The starting design is an antibody Fv modelled against an archaeal ester cyclase.

Target sequence: MAHTPSESERLARDYLESVWNQRGYAEIPSLVSASFVMYDPTAPAGDVSGPRGEVHGPDGLETFVRGVVAGFPDFHVTVRRMLSDGDVVMYDGRLRLTHEGTFFGIPPTGRRVEVRYMGQIEVADGAIEEHRVYPPVLEIAEQLGLTSLAVVPYLPRLTWGLLTRRR

Starting design: VH: QVQLQQSGPGLVKPSGTLSLTCAVSGASISDEEYWSWVRQSPGRGLEWIGGILDDGNAKYSPSLKSRVTMSVDQPKNQFSLHLTSVTAADTAVYYCARLDFKSAYWGQGTLVTVSS VL: DIQLTQSPSSLSVSVGDRVTITCRASQAINKFLAWYQQKPGKAPKLLLYAADTLQSGVPSRFSGSGSGTDFTLTISSLQPEDFATYYCQHNSYETFFGGGTKVEIK

Predicted complex (target, then binder):
């Protein structure tokens, strides 16, 4: 069965809204495939989620989203533009985040992040098969105050292996 | 509290342009949601026309795309609708709205009649 | 692309009746369905979102259910202020509305 561009885009929008914006963990198995993989350079290695930079399966996705939301309880992605060709969807996302919790070992900075990023989503058999994101890591680090000029007052707190976890 | 206040003429001649403006208070037009126009007529029910972000990025109903434009005036905290080449079928109550996942905000509605 | 079909188009009912309104989506939309109430001369008012979650300030006599393509709005014991037209709604690239269900006095 061939997907139309509008159906693939609708599935991608539903996935982003339900899982990421609404924390719909119960809906994950109906939205993503059992072989689902997400590629995100901020993803830590984990027994459930998989190797560093990868998030595997519905259980891995739930674990990863919970970790992101723990660091940024106000997490919300706004899709500005979305285009598709068959089962491949590309989108322009806008993020508005406040670092109020521990984010994969990084203690809260209290700072706000507002960035744009690109993402790619592949659909297979009516479910999300792959999600790949390209976040602007340097811009985020600068906004969180983790650059050399901004980190000097915080160096003792940052040395507890925090930066090695973010690789 | 978010409030949407509409303005614009309620009578438009056939083949003319329908123009409406929505003033936003209690929120910034730069919020991370689309600002929408919706119309309602007895024969067609509620019909979404389009939505726009603060940076001018807009999405339009495919059935109206060739005749509709929307714009944002950030300094005035307002957004606007323009519908060209109107006919009697465009007679409706027009609403501006912000239709979030968990909340909805609507303008008061403007009856626009297309008549000579 | 997506059509929302409401049933019935109208109901004649009495105060105290249990009212059930259905909405069917032409494609699966998970739980991404909202219900609105509209009274004459007023803008629609959001009652429920995510198929079954009541908006703040909405009386508990309203409830929703469904996932996928079939959705239901229920009013357990109709009150005089509940005579109105009810719409289902789905957001994606476009915003889609059902055709409405008018609930009126028998």
């Amino acid at each position: 069965m061939a997907h139309t561009p509008s159906e693939s885009e609708r599935l991608a929008r539903d996935y982003l809204e339900s899982v990421w914006n609404q924390r719909g963990y119960a809906e994950i198995p109906s939205l993503v495939s059992a072989s689902f993989v997400m590629y995100d350079p901020t993803a830590p290695a984990g027994d459930v989620s998989g190797p560093r930079g990868e998030v595997h399966g519905p259980d891995g996705l739930e674990t990863f989203v919970r970790g992101v939301v723990a660091g940024f309880p106000d997490f919300h992605v706004t899709v500005r533009r979305m285009l598709s060709d068959g089962d491949v969807v590309m989108y322009d996302g806008r993020l508005r985040l406040t670092h109020e919790g521990t984010f994969f070992g990084i203690p809260p900075t209290g700072r706000r992040v507002e960035v744009r990023y690109m993402g790619q989503i592949e659909v297979a058999d009516g479910a999300i098969e792959e999600h790949r994101v390209y976040p602007p890591v340097l811009e985020i680090a600068e906004q969180l105050g983790l650059t050399s000029l901004a980190v000097v007052p915080y160096l003792p707190r940052l040395t507890w292996g925090l930066l090695t976890r973010r690789r | 509290q978010v409030q949407l206040q509409q303005s614009g003429p309620g009578l438009v001649k056939p083949s003319g342009t329908l123009s409406l403006t929505c003033a936003v208070s209690g929120a910034s037009i730069s919020d991370e949601e689309y600002w929408s126009w919706v119309r309602q007529s007895p024969g067609r029910g509620l019909e979404w026309i389009g939505g726009i972000l603060d940076d001018g990025n807009a999405k339009y109903s495919p059935s109206l795309k060739s005749r509709v434009t929307m714009s944002v005036d950030q300094p005035k905290n307002q957004f606007s609708l323009h519908l060209t080449s109107v006919t009697a079928a465009d007679t409706a109550v027009y609403y501006c709205a912000r239709l979030d996942f968990k909340s909805a905000y609507w303008g008061q509605g403007t009856l626009v009649t297309v008549s000579s | 692309d997506i059509q929302l079909t409401q049933s019935p188009s109208s109901l004649s009912v009495s105060v105290g009746d249990r009212v059930t309104i259905t909405c069917r989506a032409s494609q699966a939309i998970n739980k991404f369905l909202a219900w609105y109430q509209q009274k004459p001369g007023k803008a629609p008012k959001l009652l429920l979102y995510a198929a079954d979650t009541l908006q703040s300030g909405v009386p508990s006599r309203f409830s929703g259910s469904g996932s996928g393509t079939d959705f239901t709005l229920t009013i357990s014991s109709l009150q005089p202020e509940d005579f109105a037209t009810y719409y289902c709604q789905h957001n994606s690239y476009e915003t889609f509305f059902g055709g409405g269900t008018k609930v009126e006095i028998k």

Every structure and outcome here is a computational prediction, untested by experiment. Residues are numbered sequentially along each chain, not by an antibody scheme.

The Fv straddles two surfaces. On the target's strands, heavy CDR1 and CDR2 meet a cluster of arginines: heavy Glu32, Asp54 and Asp55 form salt bridges among target Arg80, Arg94 and Arg96, while heavy Tyr34 hydrogen-bonds to the strand backbone. On the target's helices, aromatic rings do much of the packing, with heavy Phe101 against target Glu17 and Gln22, light Phe32 against Asp14 and Ser18, and light Tyr93 against Arg13. Each round mutates the incumbent, the best design so far.

## Round 1: heavy F101Y

Heavy Phe101, in CDR3, lies against target Glu17 and Gln22, and F101Y adds a hydroxyl to its ring. The variant is flagged as probably binding far more loosely than the incumbent. It has no reliable placement on the target, so there are no new contacts to read. One possibility is that the ring's tip has no room or polar partner for a hydroxyl.

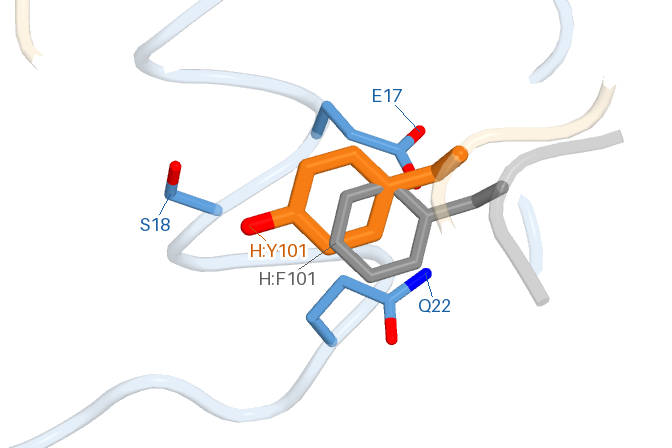
Heavy F101Y beside target Glu17, Ser18 and Gln22, with the old side chain gray, the new one orange and target residues blue. The close-ups each come from a single predicted structure, whose polar contacts are dashed; the text goes by what most predictions agree on, which may be fewer bonds.

## Round 2: light S92Y

Light Ser92, in CDR3, only grazes target Arg10 and Arg13. The S92Y variant's affinity is estimated to be far lower than the incumbent's. No dependable binding arrangement emerges, perhaps because a tyrosine ring is too bulky to sit against this helix without displacing the Fv.

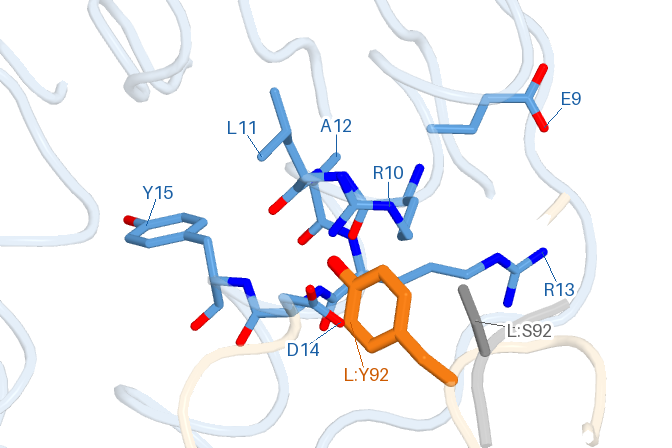
Light S92Y, overlaid on the earlier design's pose, beside the target stretch that includes Arg10, Arg13 and Asp14.

## Round 3: heavy Y34P/D54G

Heavy Tyr34 hydrogen-bonds to the backbone of target Val79 and Arg80, and heavy Asp54 pairs with target Arg94. Scoring Y34P/D54G suggests much poorer binding. The complex becomes too uncertain to interpret. Both polar groups are gone, and proline and glycine can each alter the backbone, but the damage cannot be divided between them.

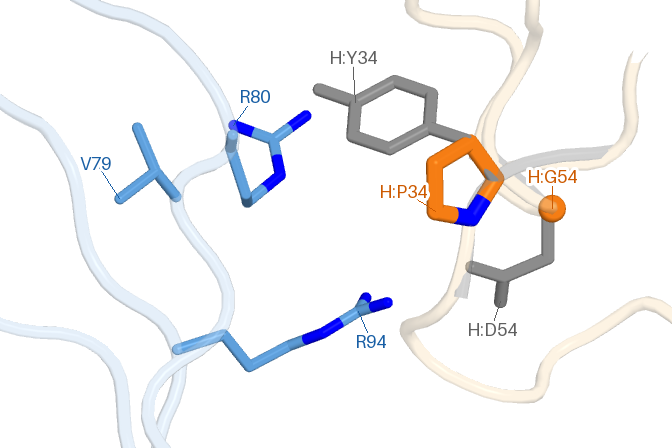
Heavy Y34P/D54G, overlaid on the earlier design's pose, with target Val79, Arg80 and Arg94.

## Round 4: light Y93D

Light Tyr93 rests against target Arg13, and Y93D trades its ring for a short acid. Far weaker binding is computed for this variant. Its position on the target is unresolved. An opposite charge is apparently no substitute for a broad ring that an arginine can lie along.

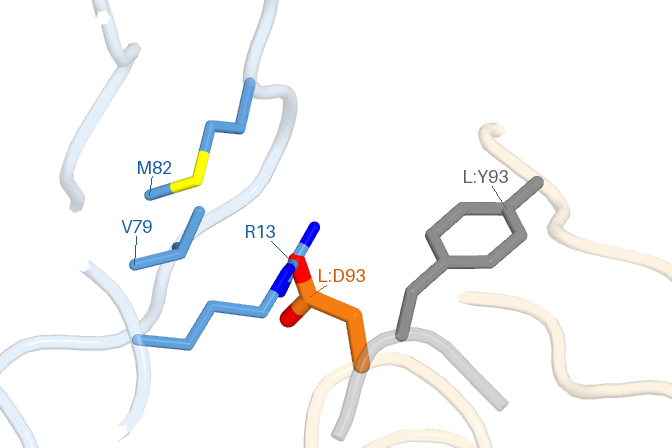
Light Y93D, overlaid on the earlier design's pose, with target Arg13, Val79 and Met82.

## Round 5: heavy A104G/light N30R

Heavy Ala104 makes no lasting contact with the target, while light Asn30, in CDR1, hydrogen-bonds to target Ser30. A104G/N30R is flagged as probably binding more tightly than the incumbent, and both mutations are carried forward.

Heavy Gly104 also lacks a stable contact. Light Arg30 forms a salt bridge with target Asp14, packs against Leu11 and Asp14, and hydrogen-bonds to the backbone of target Ser30. Elsewhere, heavy Pro62 meets target Ala2, and light Phe32 loses target Ser18. A long cation reaching an acidic spot is a plausible explanation, though the glycine may contribute through loop shape, and neither mutation is tested alone.

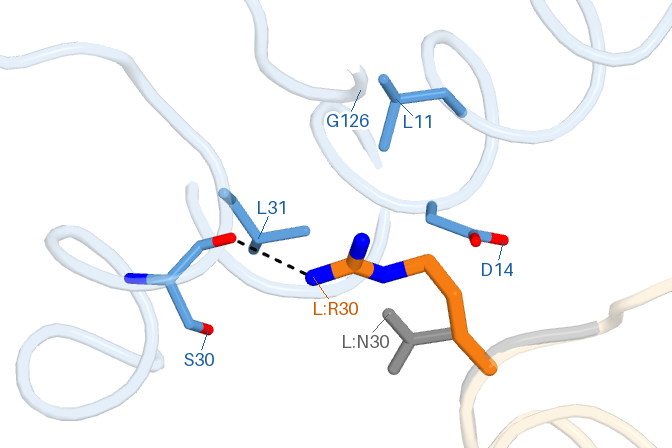
Light N30R, with the old binder overlaid on the new pose, among target Leu11, Asp14, Ser30 and Leu31.

## Round 6: heavy N57I

Heavy Asn57, in CDR2, touches target Arg80 and hydrogen-bonds to its backbone. The N57I variant's affinity is estimated to be higher than the incumbent's, so it takes over.

Isoleucine gives up the hydrogen bond but keeps the packing. Light Phe32 regains target Ser18, and light Arg30 slips off target Leu11. Arginine has a nonpolar stem, which may suit isoleucine well, and a surface hydrogen bond is often worth little because water competes for it.

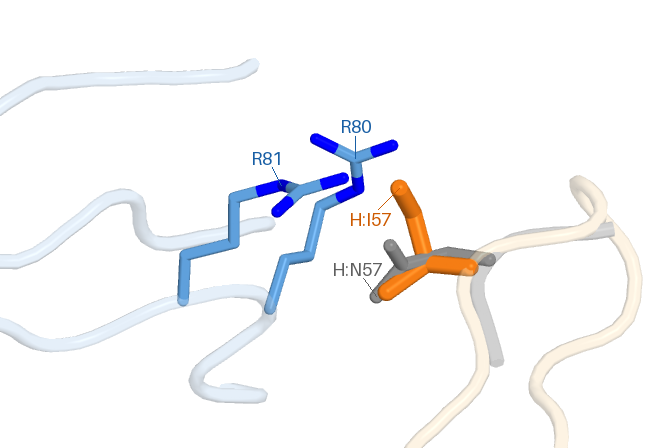
Heavy N57I beside target Arg80 and Arg81.

## Round 7: heavy L53H

Heavy Leu53 sits against target Thr78. Scoring L53H suggests much poorer binding than the incumbent's. The Fv can no longer be placed with confidence. A flat, polar imidazole probably fits badly where an aliphatic side chain covered the strand.

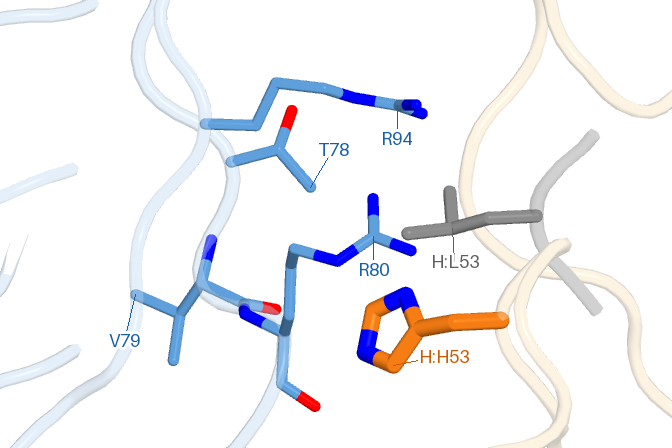
Heavy L53H with target Thr78, Val79, Arg80 and Arg94.

## Round 8: heavy L53T/light F32N

This pair changes heavy Leu53, on target Thr78, and light Phe32, on target Asp14 and Ser18. Binding is computed to be far weaker for L53T/F32N. No trustworthy complex results. Both replacements are smaller and more polar, so lost packing is a reasonable guess, but either could be responsible.

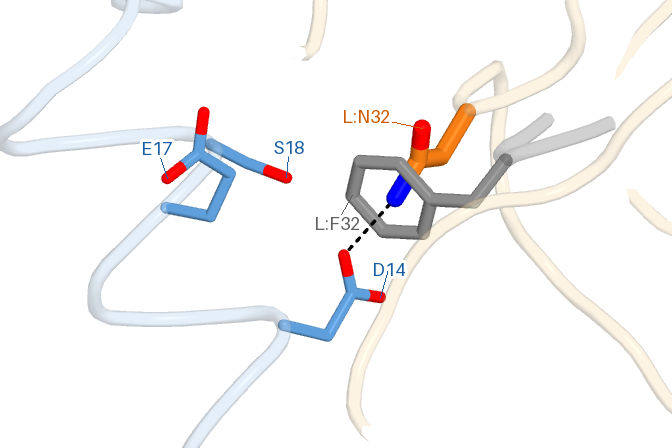
Light F32N beside target Asp14, Glu17 and Ser18.

## Round 9: heavy D55P

In the incumbent, heavy Asp55 forms salt bridges with both target Arg80 and Arg94. D55P is flagged as probably a far looser binder. Its contacts cannot be assigned reliably. Proline removes the charge and restricts the CDR2 backbone, and either effect could account for the drop.

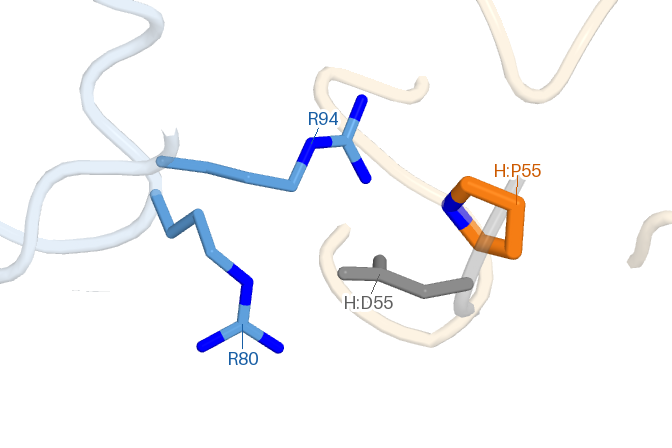
Heavy D55P, overlaid on the earlier design's pose, with target Arg80 and Arg94.

## Round 10: heavy F101I

Heavy Phe101 still spans target Glu17 and Gln22. The F101I variant's estimated affinity is far below the incumbent's. Isoleucine keeps Glu17 but loses Gln22, and across the interface heavy Glu32 loses a backbone hydrogen bond to target His76. Hydrophobicity alone seems insufficient here; the reach and flat face of the ring probably matter.

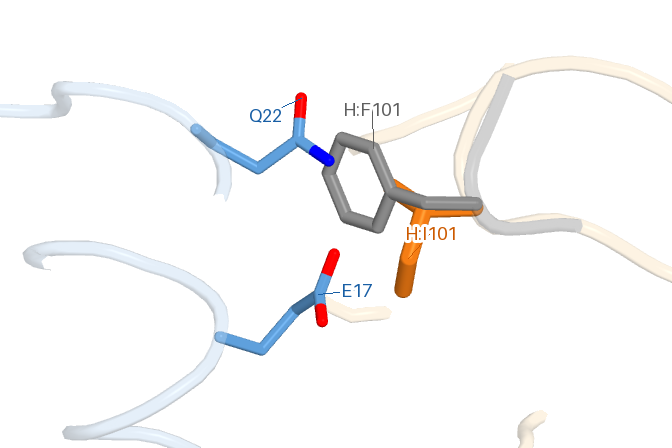
Heavy F101I beside target Glu17 and Gln22.

## Round 11: heavy E32F

Heavy Glu32 forms salt bridges with target Arg94 and Arg96, hydrogen-bonds with His76 and Thr78, and packs against His76 and Arg96. For E32F, the computation gives far weaker binding.

The phenylalanine finds no persistent contact, and heavy Tyr34 loses its hydrogen bond to the backbone of target Arg80. The glutamate likely anchors CDR1 on this basic patch in a way an uncharged ring cannot.

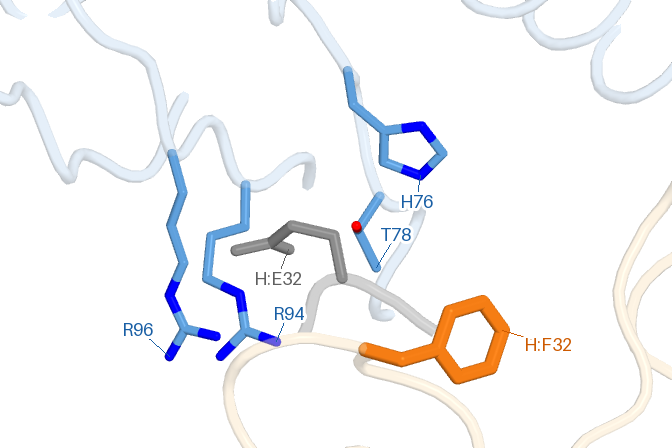
Heavy E32F with target His76, Thr78, Arg94 and Arg96.

## Round 12: heavy D54V

Heavy Asp54 now pairs with target Arg94 and Arg96. Scoring D54V suggests much poorer binding. The variant has no well-defined position on the target. Valine cannot form either salt bridge, which points to a need for the acid, although its branched shape might also disturb the loop.

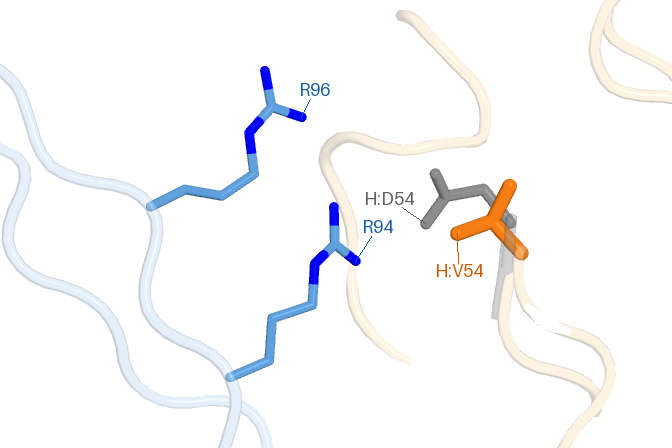
Heavy D54V beside target Arg94 and Arg96.

## Round 13: heavy L53I

L53I moves the branch point of heavy Leu53, the side chain lying on target Thr78. Its predicted binding is about the same as the incumbent's, and leucine stays. Isoleucine makes the same contact with Thr78. Set beside histidine, this suggests that the site needs aliphatic bulk of about this size, with some freedom in shape.

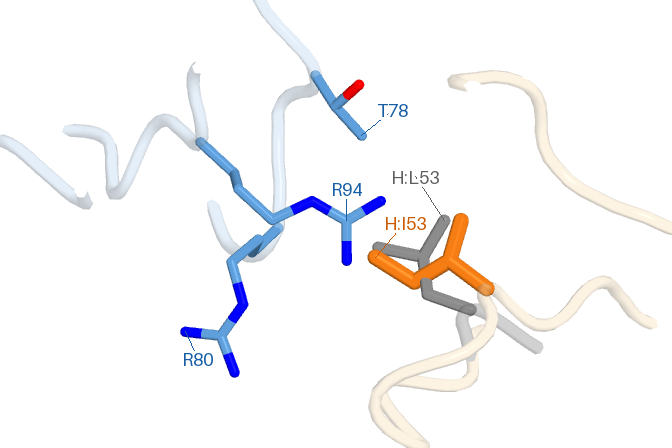
Heavy L53I with target Thr78, Arg80 and Arg94.

## Round 14: heavy E33Y/light Y93V

Heavy Glu33 just brushes target His76, while light Tyr93 now lies against target Pro5 as well as Arg13. The E33Y/Y93V variant's affinity is estimated to be far lower than the incumbent's. The modelled complex is too doubtful to show why. Losing the light-chain ring would agree with round 4, but the new heavy-chain tyrosine could also do harm.

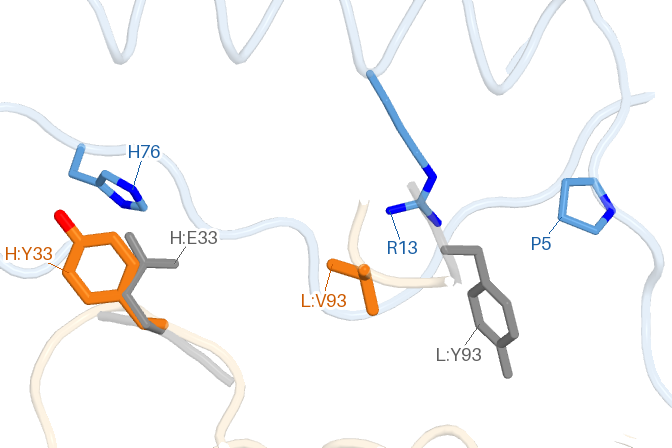
Light Y93V and heavy E33Y with target Pro5, Arg13 and His76.

## Round 15: light S92N

Light Ser92 still makes only glancing contact with target Arg10 and Arg13. Scoring S92N suggests better binding, and the variant becomes the incumbent.

Light Asn92 packs against both arginines and hydrogen-bonds to target Asp14 and the backbone of Arg10, while light Gln27 loses its hydrogen bond to Arg10. The amide appears long enough to reach partners that serine misses, yet compact enough to avoid the trouble seen with tyrosine.

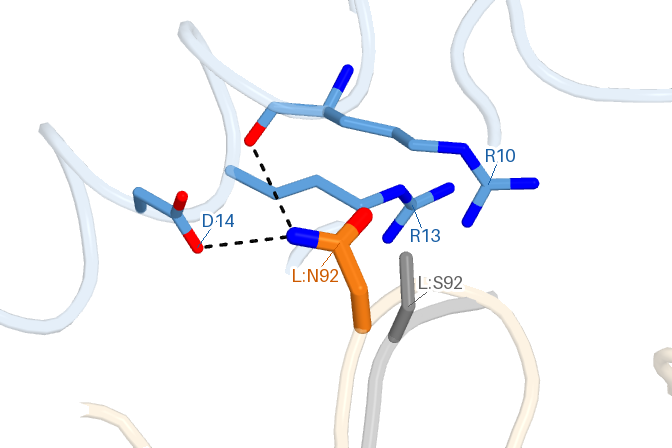
Light S92N with target Arg10, Arg13 and Asp14.

## Round 16: heavy E32R/F101W

Heavy Glu32 engages target His76, Thr78, Arg94 and Arg96, and heavy Phe101 covers target Glu17 and Gln22. Far weaker binding is computed for E32R/F101W.

Heavy Arg32 touches target His76 and hydrogen-bonds with Thr78 and the backbone of Asp74, but both salt bridges are gone. Heavy Trp101 keeps the partners that phenylalanine had. Charge reversal beside two target arginines is therefore the likelier cause, though a cost from tryptophan cannot be excluded.

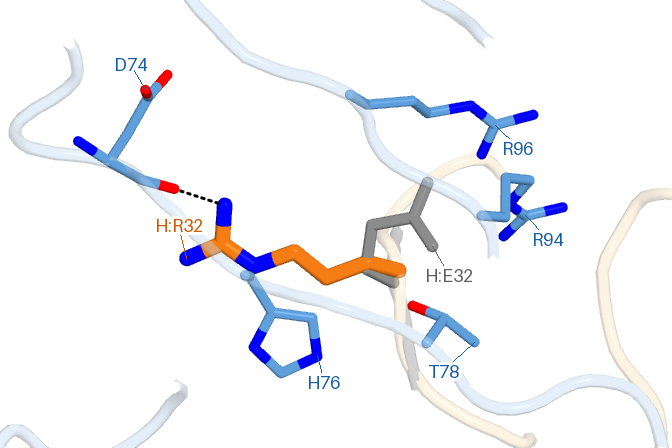
Heavy E32R with target Asp74, His76, Thr78, Arg94 and Arg96.

## Round 17: heavy E32F/light N92Y

These mutations replace heavy Glu32, paired with target Arg94 and Arg96, and light Asn92, which contacts target Arg10, Arg13 and Asp14. E32F/N92Y is flagged as probably binding far more loosely than the incumbent.

The Fv shifts on the target. Heavy Phe32 has no stable partner, while light Tyr92 packs against target Arg13 and Glu17 and hydrogen-bonds to the Arg13 backbone. Heavy Glu33 picks up target Thr78 and Arg94, but heavy Tyr34 loses both hydrogen bonds to the strand and light Tyr93 leaves target Pro5. Each new side chain has already fared badly on its own, so both probably contribute.

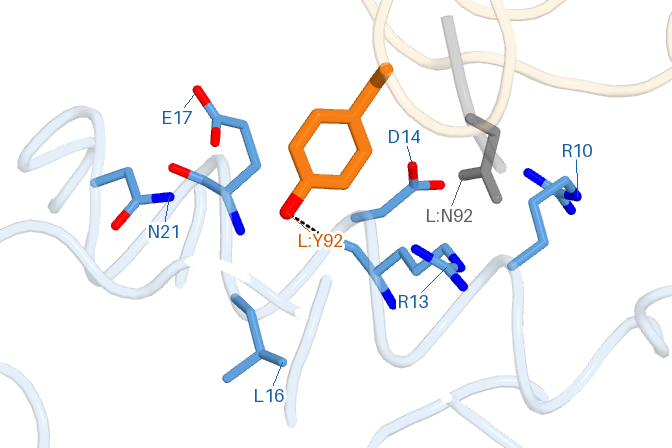
Light N92Y among target residues including Arg10, Arg13, Asp14 and Glu17.

## The resulting design

The best design is the incumbent from round 15, carrying heavy N57I/A104G and light N30R/S92N. It is predicted to bind far better than the starting design, and its interface is modelled with confidence.

Final design: VH: QVQLQQSGPGLVKPSGTLSLTCAVSGASISDEEYWSWVRQSPGRGLEWIGGILDDGIAKYSPSLKSRVTMSVDQPKNQFSLHLTSVTAADTAVYYCARLDFKSGYWGQGTLVTVSS VL: DIQLTQSPSSLSVSVGDRVTITCRASQAIRKFLAWYQQKPGKAPKLLLYAADTLQSGVPSRFSGSGSGTDFTLTISSLQPEDFATYYCQHNNYETFFGGGTKVEIK

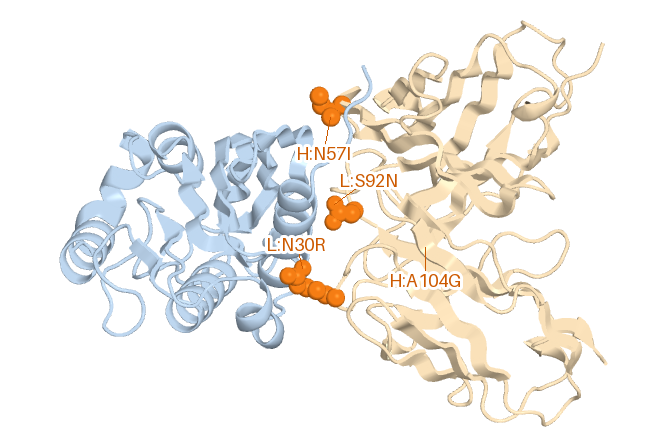
The whole final complex, with the target pale blue, the binder pale orange and the side chains that differ from the start as orange spheres.

Against the target's strands, the predictions favor acids at heavy 32, 54 and 55, facing target Arg80, Arg94 and Arg96. They also favor aliphatic packing alongside, with leucine or isoleucine at heavy 53 and isoleucine at heavy 57. Heavy Tyr34 keeps its hydrogen bonds to the strand backbone and looks worth preserving, although it is never changed alone.

Against the helices, they favor phenylalanine at heavy 101, tyrosine at light 93 and a compact amide at light 92. Arginine at light 30, reaching target Asp14, and phenylalanine at light 32 also appear suitable, though the evidence for both comes from paired mutations, the arginine arriving with heavy Gly104.

The changes to avoid, on these predictions, are removing or reversing the three acids, putting proline at the strand-facing positions tried, making heavy 53 polar, shrinking the contact aromatics and placing a bulky ring at light 92. At heavy 101, even one added hydroxyl is strongly disfavored.